The target is a DUF3168 domain-containing protein, or possibly one domain of it: MKKTVGQGKQWIFELLNQGNIKSTINGLLYKDRRPAGSTKEDIVINSLPMTNDFLQDGVFNVNCYVPMLSIKENGITQNVPNAPREEAITQAVYPLLENIFRPQFNLTVVNHSTFEEVEEKATYVNFRINLKAYNN

The starting binder is a nanobody, numbered sequentially along its chain: EVKLVESGGGLVQPGGSLRLSCAASGSIFRLANMGWYRQTPGKQRDLVADIMRDGFALYGDSVKGRFTISRDNTKNTVYLQMNSLKPEDTAVYYCYGQKAFGGDYWGQGTQVTVSS

Backbone model:
Amino acid sequence: MKKTVGQGKQWIFELLNQGNIKSTINGLLYKDRRPAGSTKEDIVINSLPMTNDFLQDGVFNVNCYVPMLSIKENGITQNVPNAPREEAITQAVYPLLENIFRPQFNLTVVNHSTFEEVEEKATYVNFRINLKAYNN
Amino acid sequence: EVKLVESGGGLVQPGGSLRLSCAASGSIFRLANMGWYRQTPGKQRDLVADIMRDGFALYGDSVKGRFTISRDNTKNTVYLQMNSLKPEDTAVYYCYGQKAFGGDYWGQGTQVTVSS
Repeated sequence: MKKTVGQGKQWIFELLNQGNIKSTINGLLYKDRRPAGSTKEDIVINSLPMTNDFLQDGVFNVNCYVPMLSIKENGITQNVPNAPREEAITQAVYPLLENIFRPQFNLTVVNHSTFEEVEEKATYVNFRINLKAYNN
Repeated sequence: EVKLVESGGGLVQPGGSLRLSCAASGSIFRLANMGWYRQTPGKQRDLVADIMRDGFALYGDSVKGRFTISRDNTKNTVYLQMNSLKPEDTAVYYCYGQKAFGGDYWGQGTQVTVSS
């Protein structure tokens, strides 16, 4: 059976869902995009482009959104990262994705970093995933 | 409008080197992971290299050790240094950008030909 990018996203989705990540975050799991204007701790799964009909070796992203904190100092409002929530979500998500070995695929986290998304008043913790699918 | 413009392609002999550049317009560059794909006639586009916003890089197996991707955020430009070129590296090379939220963006491509 051919393995597709869509199947790779579904496998990652199921790993997170089975790990009960929804008990940790106040948002939802999405493939490809979250609702425009969301202010919640959403997790979004996407991939680098694949132009083949089947997946053998793919690169995926798990982006864990964390709303920034709005603070006022001396009459000035600023948005700052919520580092404690970033760390809490990282600690909850990382074990669900690290070193996954299954008959149909293996999955490894090859990098994780935190980035600002200032236009959305959020940061996101990115997990960069290498997924190898078997049974061509 | 987001625009990715490649340059630096051309004809080179086996064993030679080329440096590709991709200039990005607007704010896409700072918010995006950037990369290079290549395509030969009759085949699908293959990942050559990807570089994240913070500089973490991944390479396709066939180019590891020969190609280096880098980015210069002050010039909104991503580079592909291609060393030890082989005839099998002949392809159209496409610059690529992906935002965490939003879309995928492609350049129009630049031809690299490795031939005697």

All structures and binding effects here are computed, so however plausible they look, they are predictions and not measurements.

## Design 1: Asp50→Glu

What does Asp50→Glu do in the nanobody's CDR2?

Prediction: The mutation is strongly deleterious. Asp50 forms a salt bridge with target Arg128 and rests against target Leu48, whereas the Glu variant cannot be placed reliably on the target. The charge is unchanged, so the extra methylene may be more than this site can accommodate. The starting nanobody remains the template, the design that receives the next mutations.

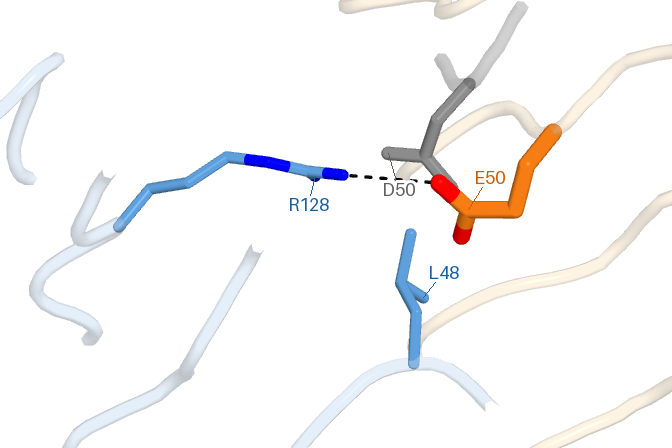
Asp50→Glu beside target Leu48 and Arg128, with the old side chain in gray, the new one in orange and target residues in blue. Here and below, any dashes link polar atoms that lie close in one sampled model; the text goes by what most predictions agree on, which may be fewer bonds.

## Design 2: Met52→Ser

How does Met52→Ser, also in CDR2, affect binding?

Prediction: Binding is much weaker. Met52 lies against target Phe115, Asn126 and Arg128, but Ser reaches only the arginine. Elsewhere, binder Phe101 trades target Arg34 for Tyr65 and Glu117. A small polar side chain probably leaves uncovered the surface that Met buries. The template keeps Met52.

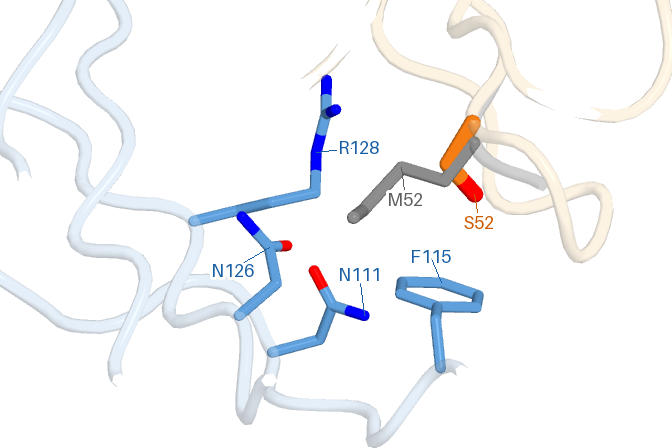
Met52→Ser with target Asn111, Phe115, Asn126 and Arg128.

## Design 3: Asp50→Arg

What happens when Asp50→Arg reverses the charge?

Prediction: Binding is sharply diminished. No trustworthy binding mode emerges, so the new contacts are unknown. A long cation in place of the acid that pairs with target Arg128 would plausibly bring both repulsion and crowding. Asp50 stays.

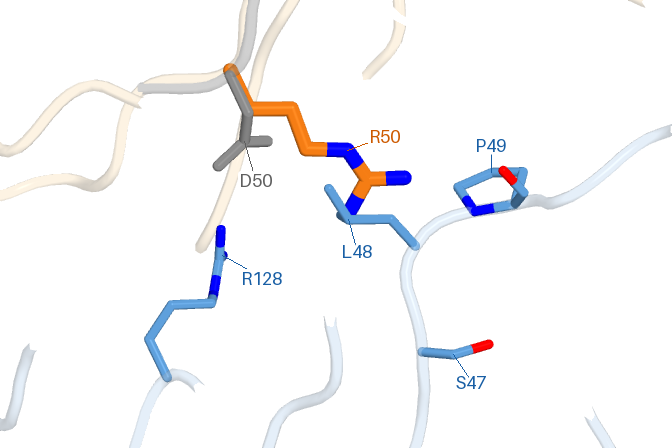
Asp50→Arg laid onto the template's pose, with target Ser47, Leu48, Pro49 and Arg128.

## Design 4: Ser27→Arg + Leu31→Tyr + Asp50→Met + Asp54→Tyr

How does the nanobody fare with Ser27→Arg + Leu31→Tyr + Asp50→Met + Asp54→Tyr?

Prediction: The combination is highly deleterious, and the complex cannot be modelled with confidence. In the template's CDR1, Ser27 has no lasting contact and Leu31 only grazes target Glu117 and Glu119. The CDR2 mutations remove more: Asp50's salt bridge and the carboxylate through which Asp54 hydrogen-bonds to target Ser113. Losing Asp50 is a reasonable suspect, but no mutation can be singled out, and none is kept.

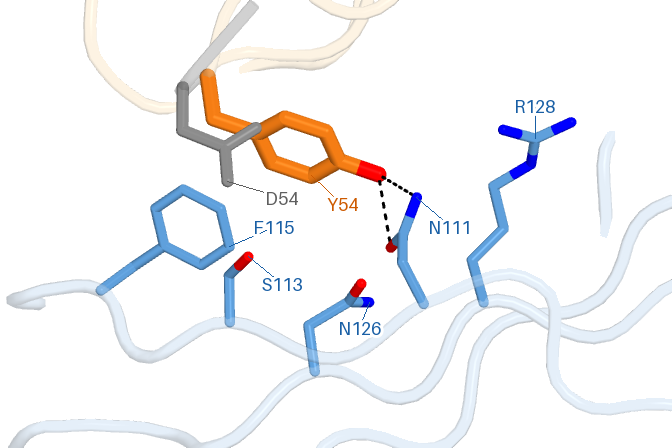
Asp54→Tyr with target Asn111, Ser113, Phe115, Asn126 and Arg128.

## Design 5: Leu58→Ile

Does Leu58→Ile in CDR2 make a difference?

Prediction: The swap is neutral. Leu58 touches target Val59, Val110 and Arg128, while its isomer holds on to Val59 alone. Hydrophobic contact with that valine may be enough here. The template retains Leu58.

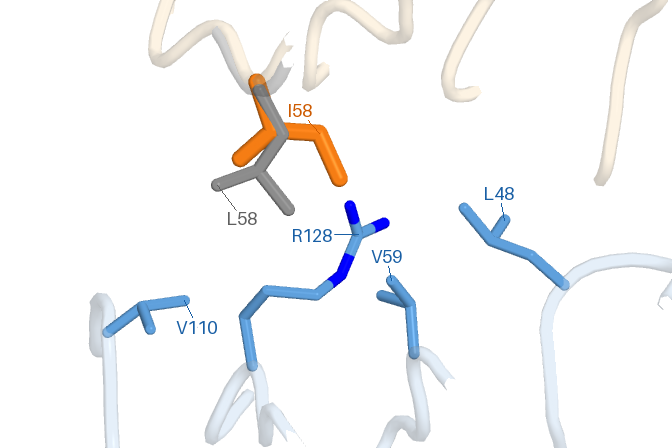
Leu58→Ile with target Leu48, Val59, Val110 and Arg128.

## Design 6: Asp50→Pro

What is the effect of Asp50→Pro?

Prediction: Binding is far weaker, and the model settles on no dependable pose. Proline cannot pair with target Arg128, and its ring may distort the binder's strand. Since Glu and Arg also fare badly, the site seems to need both the charge and the short reach of Asp. The template is unchanged.

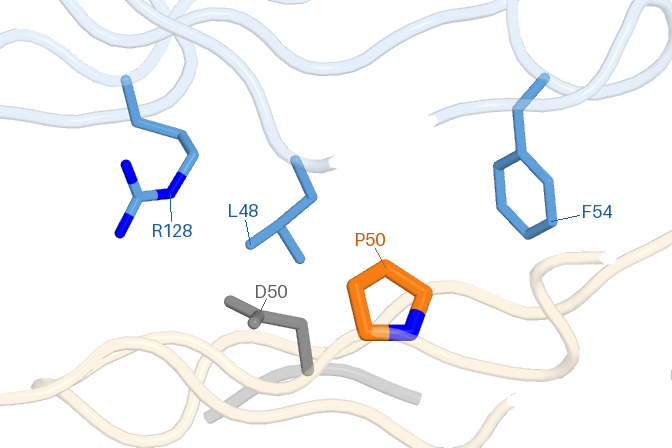
Asp50→Pro with target Leu48, Phe54 and Arg128.

## Design 7: Phe56→Lys

What follows from Phe56→Lys in CDR2?

Prediction: The mutation boosts binding. Phe56 sits against target Val110 and Asn111. Lys gives up the valine, stays against Asn111 and adds a hydrogen bond to target Ser113.

In CDR3, the backbone of Ala100 gains hydrogen bonds to target Asn46 and Asn63, and Phe101 meets target Val44. Framework Leu47 loses touch with target Leu48. The benefit could come from the lysine's polar tip, the better-seated CDR3, or both. This design becomes the template.

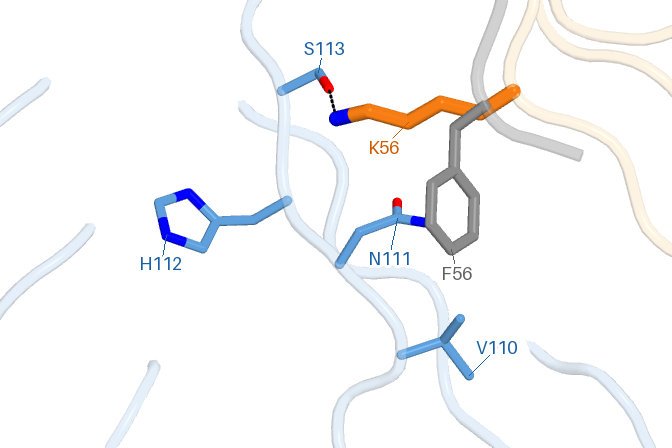
Phe56→Lys with target Val110, Asn111, His112 and Ser113.

## Design 8: Gln98→Lys

How does CDR3 respond to Gln98→Lys?

Prediction: The change is deleterious. Gln98 hydrogen-bonds to the backbone of target Ser47 and to target Asn61, but Lys merely leans on target Leu48. The newly gained contacts of binder Ala100 and Phe101 disappear too. An amide can both donate and accept hydrogen bonds, while lysine's amine only donates, which may explain why Gln anchors the loop better. Gln98 stays.

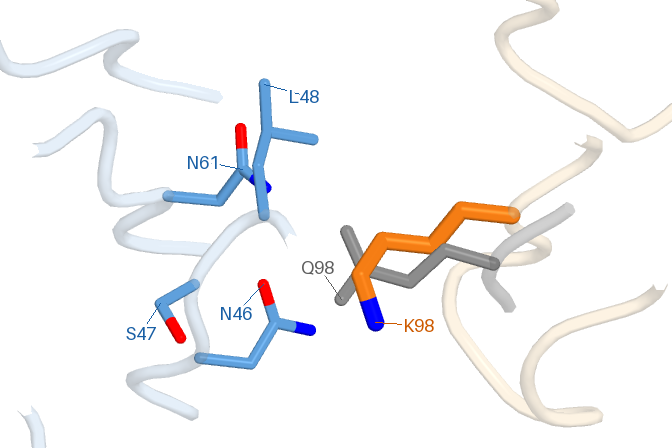
Gln98→Lys with target Asn46, Ser47, Leu48 and Asn61.

## Design 9: Asp54→Asn

What if Asp54→Asn removes a charge from CDR2?

Prediction: Binding is essentially unchanged. Like Asp, Asn hydrogen-bonds to target Ser113 and nestles against target Phe115, which suggests that the charge is dispensable. Elsewhere, binder Arg45 picks up contact with target Thr51, and binder Gly102 loses a backbone hydrogen bond to target Arg33. The template keeps Asp54.

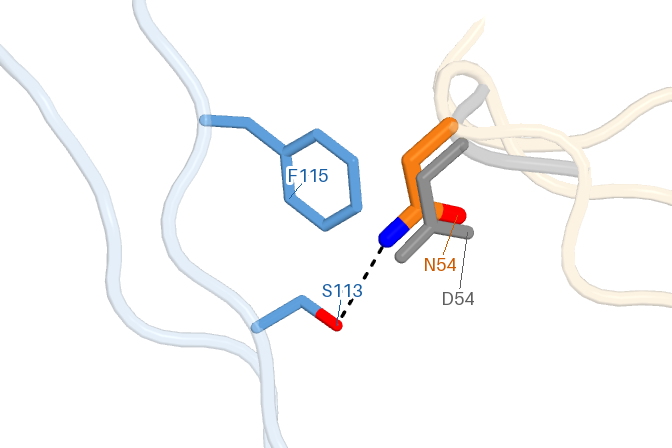
Asp54→Asn with target Ser113 and Phe115.

## Design 10: Phe101→Ala

Where does Phe101→Ala in CDR3 leave binding?

Prediction: Binding is stronger. Phe101 spans target Arg34, Val44, Tyr65 and Glu120, while Ala touches only Val44 and Tyr65. Binder Gly102 also loses its hydrogen bond to target Arg33. These losses do not explain the gain, though a methyl group may fit against the hydrophobic pair more comfortably than a ring. This design, with Lys56 and Ala101, is the new template.

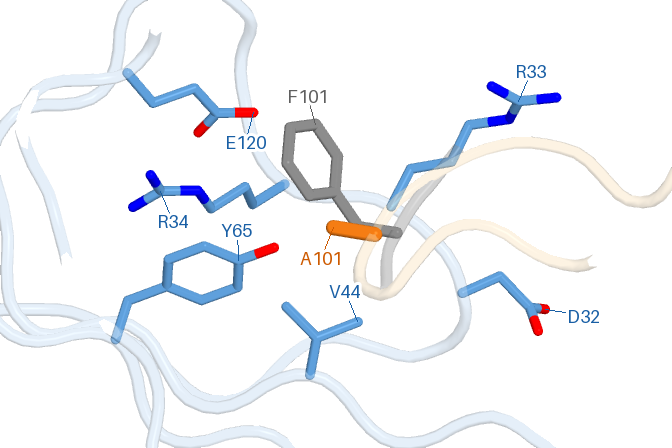
Phe101→Ala with target Asp32, Arg33, Arg34, Val44, Tyr65 and Glu120.

## Design 11: Ala32→Pro

What does Ala32→Pro bring to CDR1?

Prediction: It diminishes binding. Ala32 only brushes target Tyr124, and Pro makes fuller contact, while framework Gln44 gains a hydrogen bond to the backbone of target Asn52. However, binder Arg53 loses its salt bridge with target Glu117, a loss that may outweigh both additions. The template retains Ala32.

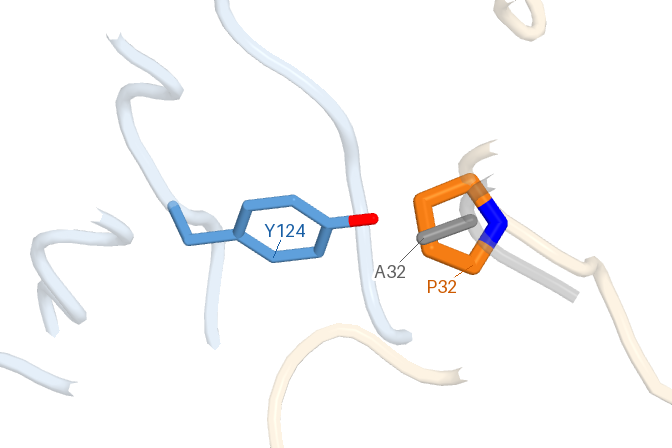
Ala32→Pro beside target Tyr124.

## Design 12: Ala101→Val

And what about Ala101→Val?

Prediction: The mutation is deleterious. Val keeps the contacts with target Val44 and Tyr65 and extends to target Arg33 and Arg34, but the backbone of binder Lys99 loses its hydrogen bond to target Asn46. Both Val and Phe reach Arg34 and both trail Ala, so bulk here may keep CDR3 from lying close to the target. Ala101 stays.

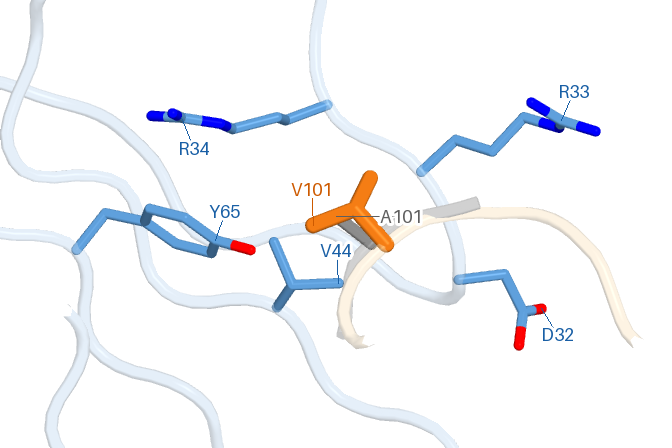
Ala101→Val with target Asp32, Arg33, Arg34, Val44 and Tyr65.

## Design 13: Tyr96→Leu

What comes of Tyr96→Leu at the base of CDR3?

Prediction: Binding drops steeply. Tyr96 lies against target Pro49, a classic pairing of an aromatic ring with proline. Leu contacts target Leu48 instead, and the whole nanobody shifts.

Binder Tyr37 loses its hydrogen bond to the backbone of target Pro49, Asp50 leaves target Leu48, and Met52 slides from target Phe115 to Val110. New contacts, such as binder Asn33 with target Arg128, apparently do not compensate. The ring seems to hold the interface in register, and the template keeps it.

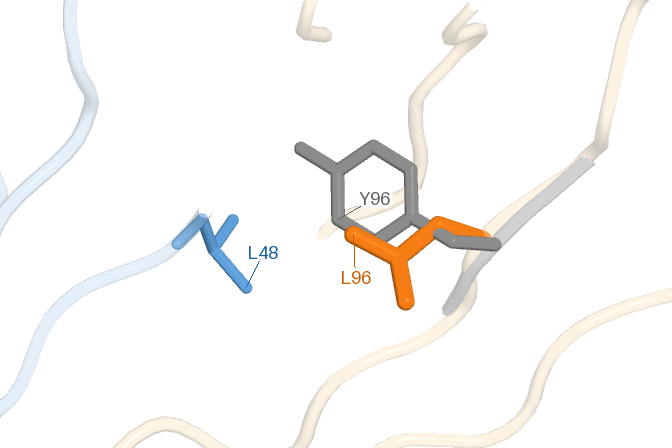
Tyr96→Leu beside target Leu48, with the old binder laid onto the new pose.

## Design 14: Phe29→Ser + Met52→Leu + Asp54→Asn + Lys56→Phe

What is the joint effect of Phe29→Ser + Met52→Leu + Asp54→Asn + Lys56→Phe?

Prediction: Together they are beneficial. Position 29 in CDR1 has no persistent target contact with either residue. Leu52 lets go of target Asn126 but still covers Phe115 and Arg128, and Asn54 preserves the contacts with target Ser113 and Phe115. The restored Phe56 forfeits lysine's hydrogen bond to Ser113 and lies across target Val110, Asn111 and Arg128. Binder Arg53 also regains a hydrogen bond to target Tyr124.

Leu52 and Phe56 may work well together around the long side chain of Arg128, but no single mutation can be credited. Asn54 alone was neutral, and Lys56 outdid Phe in an earlier template, so context may matter. All four mutations enter the template.

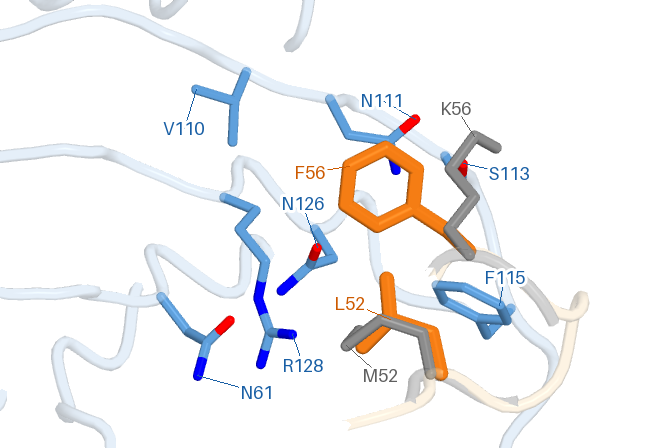
Met52→Leu + Lys56→Phe with target Asn61, Val110, Asn111, Ser113, Phe115, Asn126 and Arg128.

## Design 15: Asn54→Ile

How does Asn54→Ile play out?

Prediction: Binding is weaker. Ile still touches target Ser113 and Phe115 but cannot hydrogen-bond to the serine. Nearby, binder Leu52 loses target Phe115 and Phe56 loses target Arg128, while framework Gln44 no longer rests on target Asn52. CDR3 gains backbone hydrogen bonds to target Arg33 and Arg34, yet these do not make up the difference. A small polar residue, Asp or Asn, appears to suit position 54 better, and Asn54 stays.

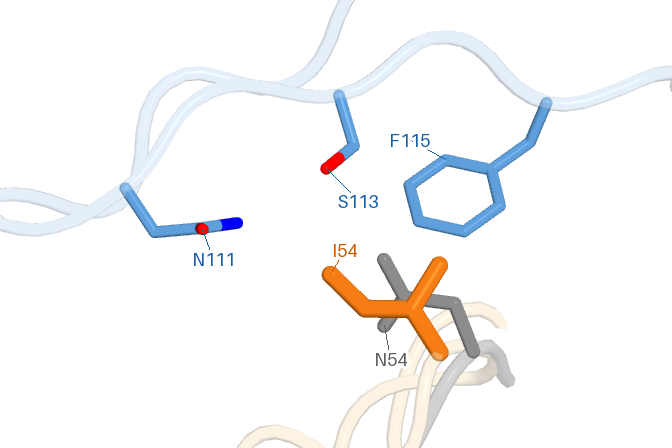
Asn54→Ile with target Asn111, Ser113 and Phe115.

## What this target wants

Design 14 is the best overall, with a confidently modelled interface and predicted binding much stronger than at the start. It differs from the starting nanobody by Phe29→Ser + Met52→Leu + Asp54→Asn + Phe101→Ala.

Its sequence is: EVKLVESGGGLVQPGGSLRLSCAASGSISRLANMGWYRQTPGKQRDLVADILRNGFALYGDSVKGRFTISRDNTKNTVYLQMNSLKPEDTAVYYCYGQKAAGGDYWGQGTQVTVSS

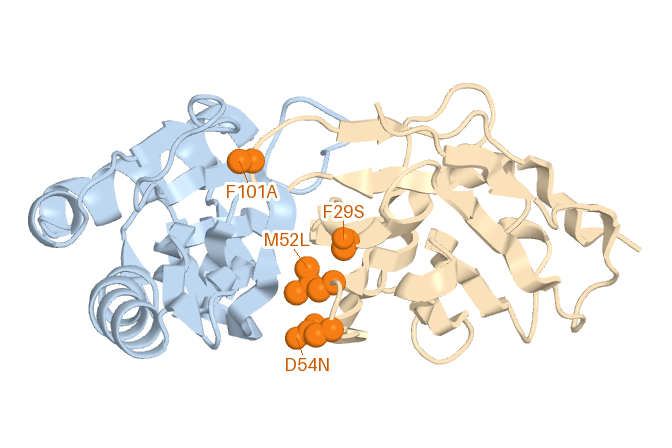
The final complex, with the target in pale blue, the binder in pale orange and side chains that differ from the start as orange spheres.

In CDR2, the predictions favor Asp50 paired with target Arg128, a sizeable hydrophobic residue (Leu or Met) at 52 against target Phe115, and Asn or Asp at 54 to hydrogen-bond with target Ser113. Binder Arg53, never itself mutated, supplies a salt bridge to target Glu117 that appears worth protecting. Position 58 accepts Leu or Ile against target Val59, and position 56 can use Lys or Phe, apparently depending on the other residues present.

In CDR3, they favor the ring of Tyr96 on target Pro49, the amide of Gln98 at the backbone of target Ser47, and a small Ala101 against target Val44 and Tyr65. In the final model, this loop's backbone hydrogen-bonds to target Asp32, Asn46, Asn63 and Tyr65. The framework contributes too, although it goes untested: Tyr37 and Trp106 meet target Pro49, and Gln44 and Arg45 hold target Thr51.

The predictions argue against replacing Asp50, even with Glu, shrinking position 52 to Ser, or swapping Tyr96 for Leu. They also disfavor Pro32, Ile54, Lys98 and bulk at 101. Added contact tends not to help on this target when it comes at the cost of a well-placed hydrogen bond or salt bridge.